# Side-chain swaps in an antibody Fv modeled against a DUF6916 protein

The target was a DUF6916 domain-containing protein from Chloroflexota.

Target sequence (residues cited without a prefix): MLDKMTKDSFEPYVNQIFNLDLDGQGLVPLQLTSVVSHPAYSGYQRAAPEGATLRQEGFTLTFRGPTRPALPQRMYNLAHESIGKLDMIFLVPVGEDGHGRIYEAVFN

Starting Fv (heavy chain H: and light chain L:, each numbered sequentially): VH: EVQLVQSGAEVKKPGSSVKVSCKASGGNFRLFFISWVRQAPGQGLEWMGGYNPLRGTTNYAQKFQGRVTITADESTSTAYMELSSLRSEDTAVYYCARSIVLEGVEDEDDLTPLYYWGQGTLVTVSS VL: DIQMTQSPSSLSASVGDRVTITCRASQSISRALNWYQQKPGKAPKLLIYDADWLYSGVPSRFSGSGSGTDFTLTISSLQPEDFATYYCQQNDNYPYTFGQGTKLEIK

Folding the sequences together gives this model.
Amino acid sequence: MLDKMTKDSFEPYVNQIFNLDLDGQGLVPLQLTSVVSHPAYSGYQRAAPEGATLRQEGFTLTFRGPTRPALPQRMYNLAHESIGKLDMIFLVPVGEDGHGRIYEAVFN
Amino acid sequence: EVQLVQSGAEVKKPGSSVKVSCKASGGNFRLFFISWVRQAPGQGLEWMGGYNPLRGTTNYAQKFQGRVTITADESTSTAYMELSSLRSEDTAVYYCARSIVLEGVEDEDDLTPLYYWGQGTLVTVSS
Amino acid sequence: DIQMTQSPSSLSASVGDRVTITCRASQSISRALNWYQQKPGKAPKLLIYDADWLYSGVPSRFSGSGSGTDFTLTISSLQPEDFATYYCQQNDNYPYTFGQGTKLEIK
């Protein structure tokens, strides 16, 4: 399911809340702030895992979350009211601003 | 899914002690930062102290230092708060509440707000 | 200890009113400010955390703002179920102190 999603799958939901499930302990809201396309790979090629298809065009989701908790870099399960479940999303903390912490999820 | 169930109401005499239990079900108790918060009749909420499971440590508000002891038993997923040398002013509802603690970058851990609260335990101190 | 001062202590309002409650910290707590709602005989419920992040399931008429020392809880159009006592709490440093509460009553 996620391997078939594109920039257009998320773009309508910019500025909306995606709920991150903290291992069944509570929900952390993340606001989707941007969806930006990019080449899936930059000059280096990886063979696709067996049975998988590499995207022709990658994209990056940027999220803003609360300053607490500071989410470590790992896989998380997210959900959105319209999209539904988004399991095993790899979030990378990339900074913070005056309104929260910034995370990226890269789809290659 | 996560629930906090507290022990029943107690009536105590001045000078005695009370020990309130808070049993957690669901979730991962190793991530539970358990706070104890009290509320005297008609009054506001007062944070008494908390247990940090990552560090195995407690912190107490200065007002209660020396009278309160907070402990936890991971094997039963139960936290305890014991308040000694009870006075009539200690008549209150005692809540356990939990947040999630994650290992922080500096010396202190990150703490989420109090997502979940127990039902409260009324402790009445009277002669 | 960080002192948290709420204003007003109590307030009467009608259904449909816009309500604003303030909370002031005795020192900067950055964004580490939470709001709770409590109805009589019930445990408090989390509304907002980290100054302006709405907890899941809380109606969008609730909003928070502020950073540093001055914080605000706003209810944009008061509903009958919103009559309750509201507490702010800082979780920046031990002890994690609460404001004294603001009782919101029906007019």

All structures and effects on binding were computed, and none was tested by experiment.

## 1. H:N28→T

Engineered into the starting design, H:N28→T was predicted to preserve binding, and it was not adopted. Both residues at this CDR-H1 position hydrogen-bonded to Q25 through the backbone, which probably made the side chain unimportant.

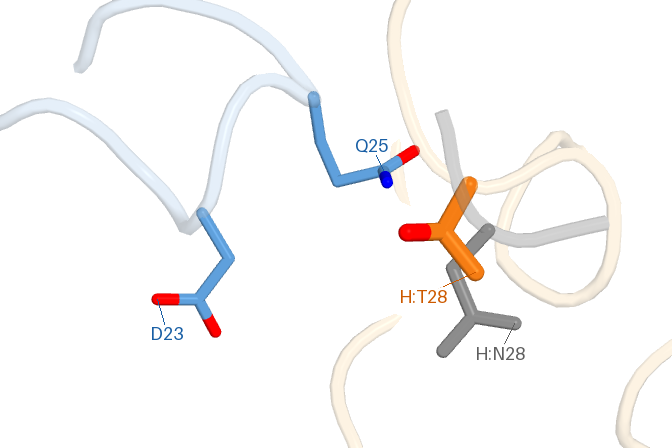
H:N28→T near D23 and Q25, with the old side chain gray, the new one orange and target residues blue. Dashes in these pictures mark polar contacts in a single prediction; a bond that most other predictions lack is treated as absent in the text.

## 2. H:D110→V + L:W53→L

H:D110→V + L:W53→L probably left the Fv binding far less tightly, and the pair was discarded. H:D110 in CDR-H3 had only grazed A70, whereas L:W53 in CDR-L2 had covered P29, R64, G65 and P66. The variant could not be placed reliably on the target, and this step alone could not separate the two swaps.

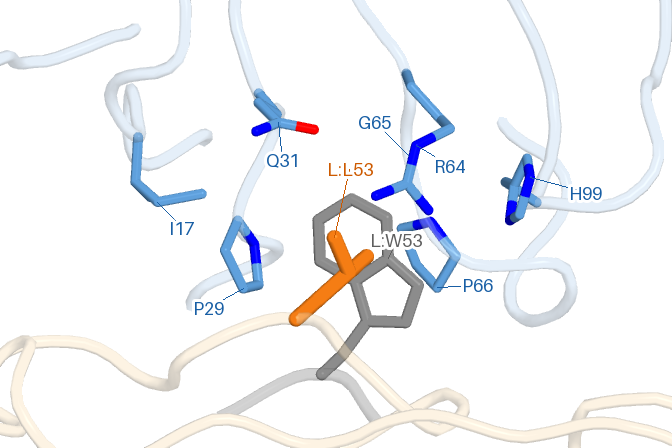
L:W53→L with target residues including P29, R64, G65 and P66.

## 3. H:L111→K

There was reason to expect stronger binding from H:L111→K, which became the current lead. Leucine in CDR-H3 had hardly reached R68, but lysine lay against it. Nearby, H:V105 met P72, and H:D109 settled against A70 with a hydrogen bond between their backbones. Since lysine and arginine carry like charges, the benefit plausibly came from the fit of the loop as a whole.

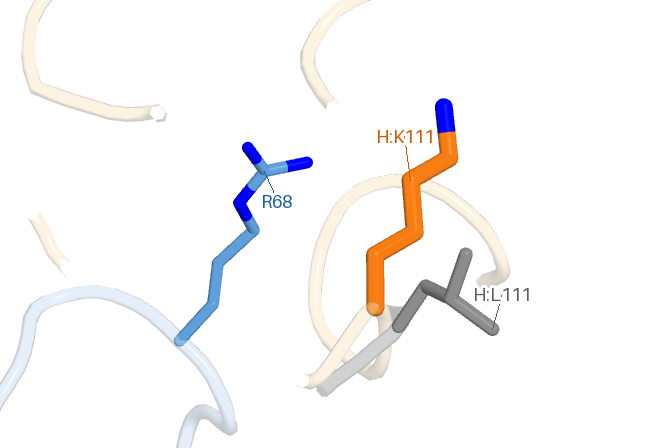
H:L111→K beside target R68.

## 4. H:V105→D

The H:V105→D variant showed a predicted loss of affinity and was set aside. Valine had rested on the nonpolar ring of P72, a poor partner for a carboxylate, and aspartate found no lasting contact. H:D109 also lost its hold on A70 and its salt bridge to R101, which a new bridge from H:E108 to R68 apparently could not offset.

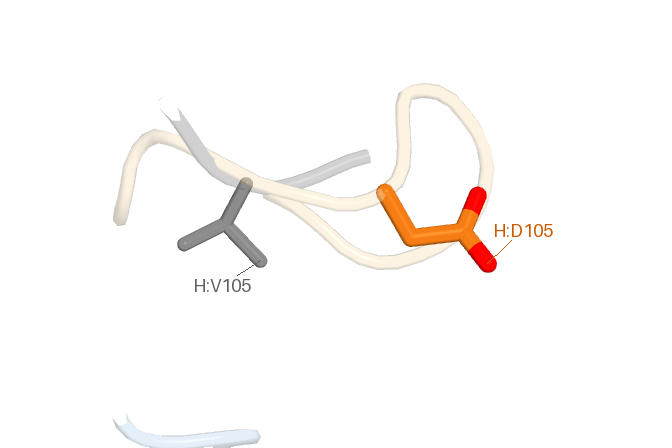
H:V105→D with the old binder laid onto the new pose and no target residue close enough to draw.

## 5. H:L31→Y + L:Y55→W

With H:L31→Y + L:Y55→W, predicted binding went down, and neither swap was kept. H:Y31 lay against Q25 as leucine had, and L:W55, like the tyrosine before it, only brushed L27. The larger rings thus found no new partners. Elsewhere L:W53 lost Q31 and H:T112 gained R68, changes that did not clearly explain the decline.

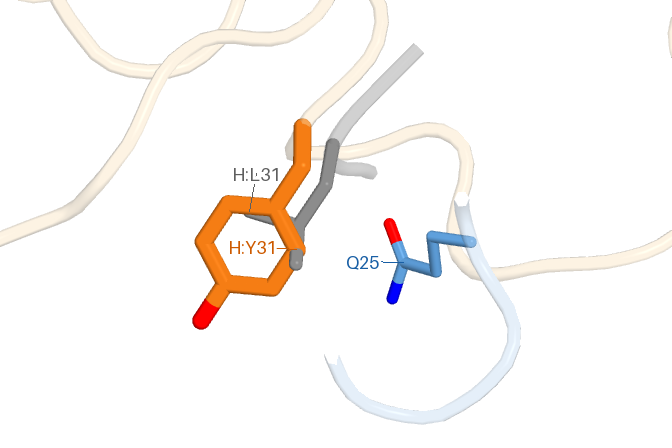
H:L31→Y beside target Q25.

## 6. H:R98→S + L:D50→S

Introduced into the current lead, H:R98→S + L:D50→S loosened modeled binding and was rejected. H:R98 had hydrogen-bonded to the Q25 backbone, while L:D50 had touched P66 and bonded to both the backbone and side chain of T67. Neither serine kept these bonds, probably for lack of reach. H:D109 again let go of A70 and R101, leaving several possible causes.

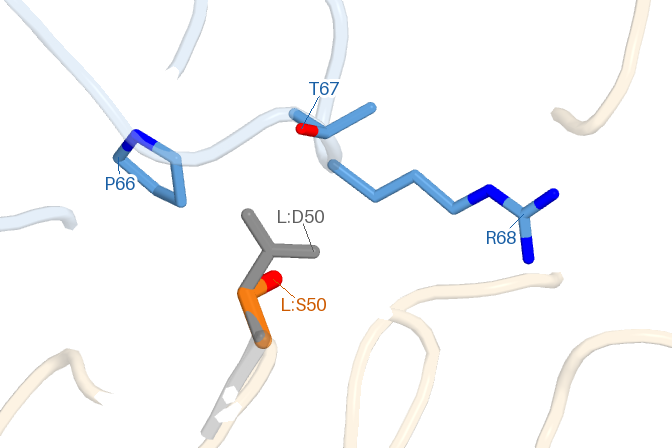
L:D50→S beside target P66, T67 and R68.

## 7. L:N91→D

L:N91→D probably left the Fv binding about as tightly, so the current lead stood. In CDR-L3, a backbone hydrogen bond to R68 gave way to a salt bridge with the same residue. Trading one polar interaction for another may have yielded little, given the cost of stripping water from a charge.

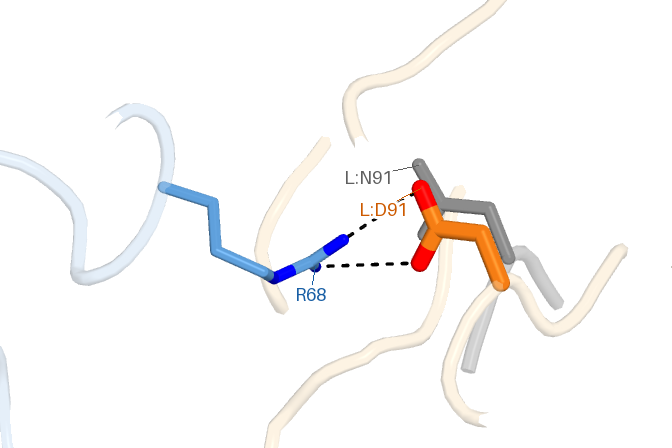
L:N91→D beside target R68.

## 8. H:D110→N

H:D110→N was expected to make binding stronger and was carried forward. Aspartate had only skimmed P69, and asparagine had no persistent target contact, so the contacts did not explain the gain. Removing a charge from this acidic stretch of CDR-H3 while keeping a small polar residue may have favored the bound shape of the loop.

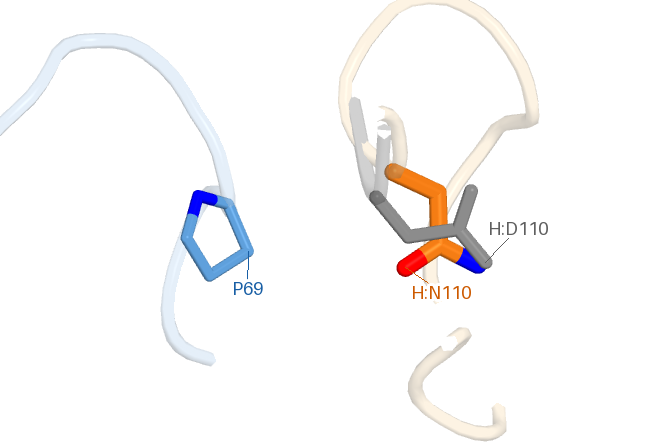
H:D110→N near target P69.

## 9. H:K111→D + L:W53→L

The H:K111→D + L:W53→L variant gave a large predicted gain in affinity and became the current lead. Aspartate touched R68 and P69 only lightly but removed the positive charge beside R68, suggesting that lysine had earlier helped despite its charge. L:L53 kept P29, G65 and P66 while giving up R64. H:Y115 gained packing and a hydrogen bond to the backbone at L27, and L:Y49 bonded to the R68 backbone, although H:F32 left Q25.

Neither swap could be credited alone. However, L:W53→L was tolerated here, which cast suspicion on H:D110→V in step 2.

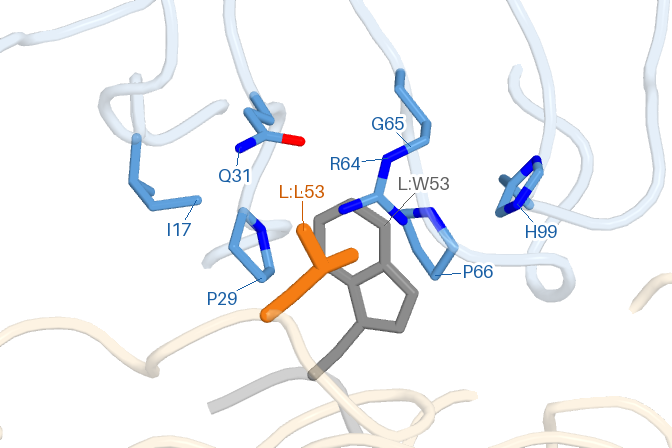
L:W53→L with target residues including P29, R64, G65 and P66.

## 10. H:N28→Y

After H:N28→Y, predicted binding stayed put, and asparagine was retained. The backbone hydrogen bond to Q25 survived with tyrosine as it had with threonine, supporting the view that this position contributed through its main chain.

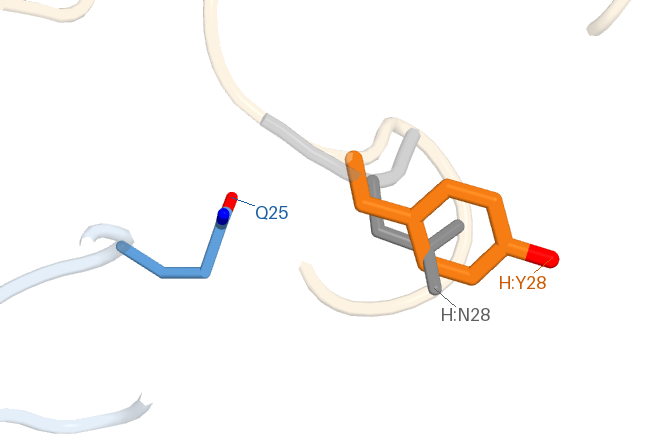
H:N28→Y beside target Q25.

## 11. L:Y55→F

Built into the current lead, L:Y55→F preserved computed binding and was not taken further. Removing the hydroxyl cost a hydrogen bond to the L27 backbone and left only a glancing contact there, while H:I100 gained G26. Either the bond was worth little or the new packing compensated.

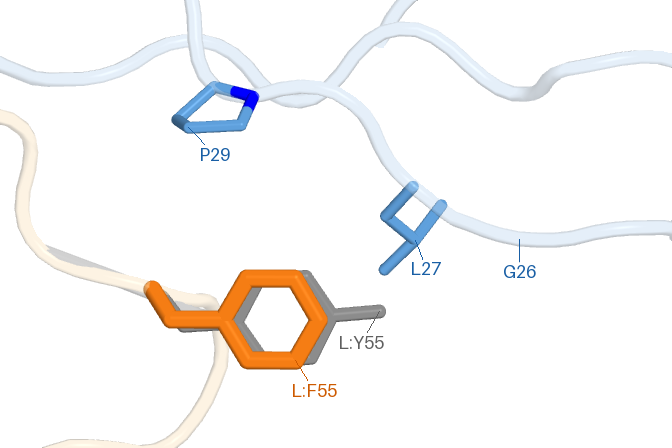
L:Y55→F near target G26, L27 and P29.

## 12. L:Y49→K

L:Y49→K probably left the Fv binding much less tightly and was dropped. This framework tyrosine had lain against P29 and P66 and hydrogen-bonded to the R68 backbone. With lysine, no dependable binding arrangement emerged. Aromatic rings pair well with prolines, and a flexible cation near R68 was presumably a poor substitute.

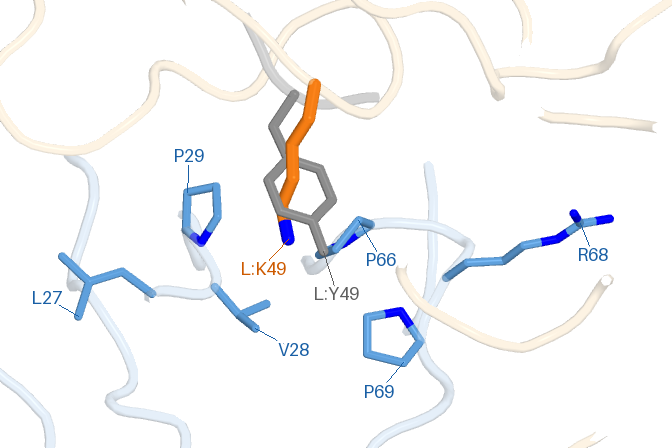
L:Y49→K laid onto the earlier design's pose, near target P29, P66 and R68.

## 13. H:E108→D + H:D109→G

There was reason to expect weaker binding from H:E108→D + H:D109→G, and the current lead was unchanged. The two positions kept their backbone hydrogen bonds, to R68 and A70 respectively, but glycine could not form the salt bridge to R101, and H:Y115 lost its packing with L27. These losses, perhaps with added loop flexibility, seemed to outweigh a new bridge from H:D111 to R68.

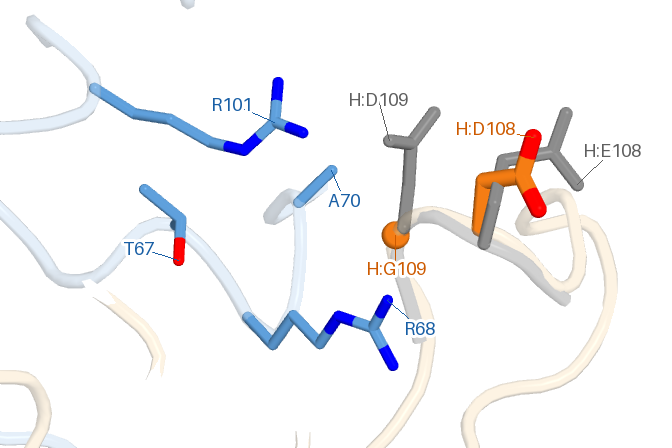
H:E108→D + H:D109→G with target T67, R68, A70 and R101.

## 14. H:V105→N + L:R31→Y

The H:V105→N + L:R31→Y variant lost predicted affinity and was not retained. In CDR-L1, tyrosine removed a like charge near R64, touched G98 as well as H99, and bonded to the backbone of G98 instead of H99. H:N105 lost P72, and H:D109 lost its bonds to A70 and R101. The resemblance to step 4 suggested, without proving, that a polar residue at H:105 was the liability.

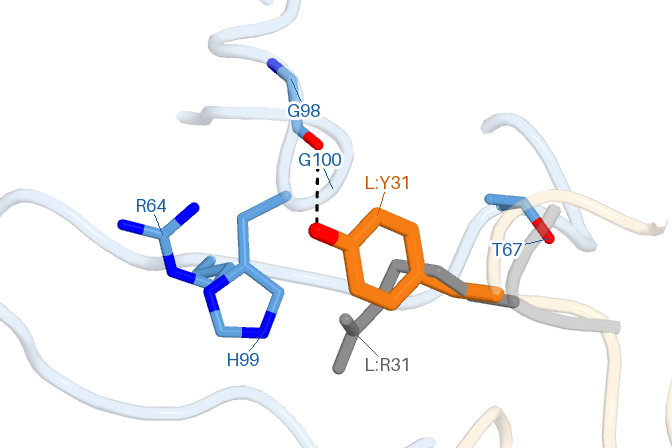
L:R31→Y near target R64, G98 and H99.

## 15. H:L102→R

With H:L102→R, predicted binding fell sharply, and the swap was rejected. This CDR-H3 leucine had sat against target L22 and P69, and the arginine variant yielded no trustworthy model of the complex. That nonpolar patch probably could not accommodate a long, charged side chain.

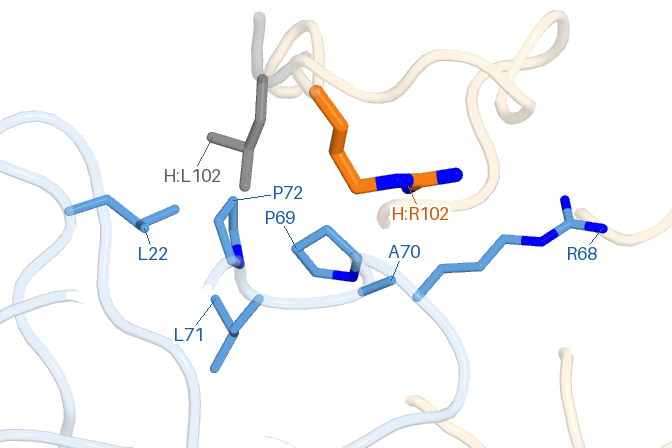
H:L102→R laid onto the earlier design's pose, near target L22, P69, L71 and P72.

## 16. H:V105→Y + L:Y49→W

Engineered into the current lead, H:V105→Y + L:Y49→W was predicted to loosen binding and was set aside. H:Y105 still met P72, and L:W49 kept the interactions of the tyrosine while adding V28 and P69. The contacts therefore did not explain the loss, although one or both larger rings may have fitted with strain.

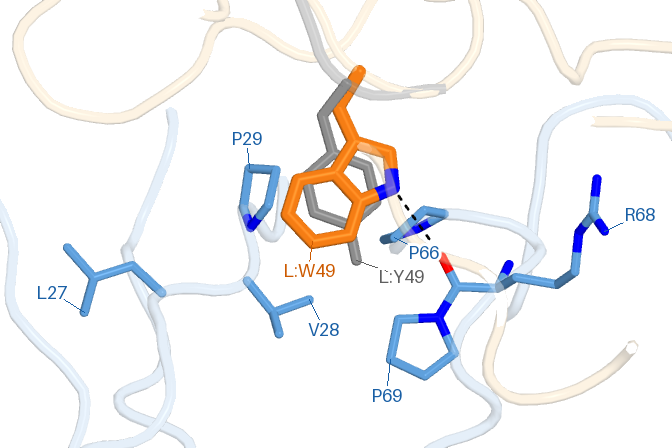
L:Y49→W among target V28, P29, P66, R68 and P69.

## 17. H:Y116→D + L:D50→F

H:Y116→D + L:D50→F probably left the Fv binding more tightly, and both swaps were kept. H:Y116 had only grazed Q25, and aspartate there made no stable contact. L:F50 gave up the hydrogen bonds to T67 but spread across G65, P66, T67, H99 and G100, while L:R31 lost its bond to H99 and L:L53 left P66. Broad ring packing may have repaid the lost bonds as serine in step 6 could not, although neither swap was tested alone.

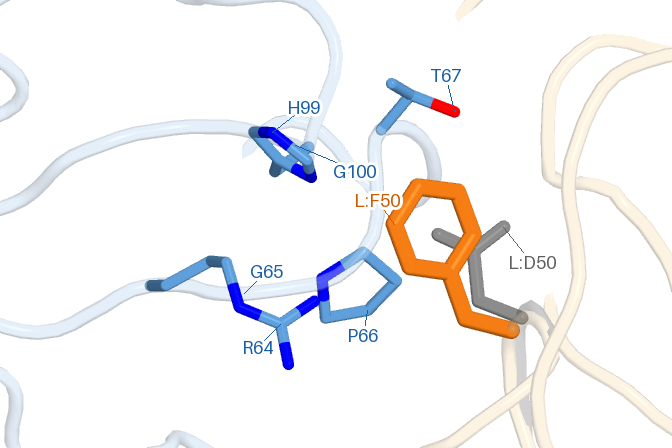
L:D50→F among target G65, P66, T67, H99 and G100.

## The final design and what the predictions favored

The best design came from step 17 and was predicted to bind far better than the start. Its net changes were H:D110→N + H:L111→D + H:Y116→D + L:D50→F + L:W53→L.

Final sequence: VH: EVQLVQSGAEVKKPGSSVKVSCKASGGNFRLFFISWVRQAPGQGLEWMGGYNPLRGTTNYAQKFQGRVTITADESTSTAYMELSSLRSEDTAVYYCARSIVLEGVEDEDNDTPLYDWGQGTLVTVSS VL: DIQMTQSPSSLSASVGDRVTITCRASQSISRALNWYQQKPGKAPKLLIYFADLLYSGVPSRFSGSGSGTDFTLTISSLQPEDFATYYCQQNDNYPYTFGQGTKLEIK

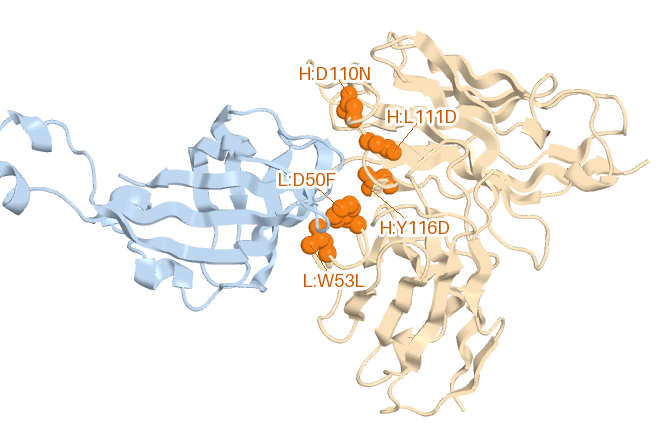
The final complex, with the target pale blue, the binder pale orange and side chains that differ from the start as orange spheres.

The predictions favored nonpolar side chains against the target's prolines: leucine at H:102 on L22 and P69, valine at H:105 on P72, and tyrosine at L:49 on P29 and P66. Phenylalanine at L:50 and leucine at L:53 appeared to suit the surface around G65, though each arrived with a second swap.

Around this core, acidic residues met the target's arginines, with H:D109 bridging to R101, L:D92 to R68 and L:D52 to R64. H:D111 also lay against R68, while neutral asparagine was preferred at H:110. H:R98, H:D109, H:Y115 and L:Y49 supplied hydrogen bonds to the target backbone. H:28 accepted varied side chains, and L:55 and L:91 tolerated conservative swaps.

The changes most clearly disfavored were a positive charge at H:102 or L:49 and aspartate at H:105. Paired swaps also cautioned against valine at H:110, against trimming H:R98, H:D109 or L:50 to very small residues, and against enlarging side chains that already fitted.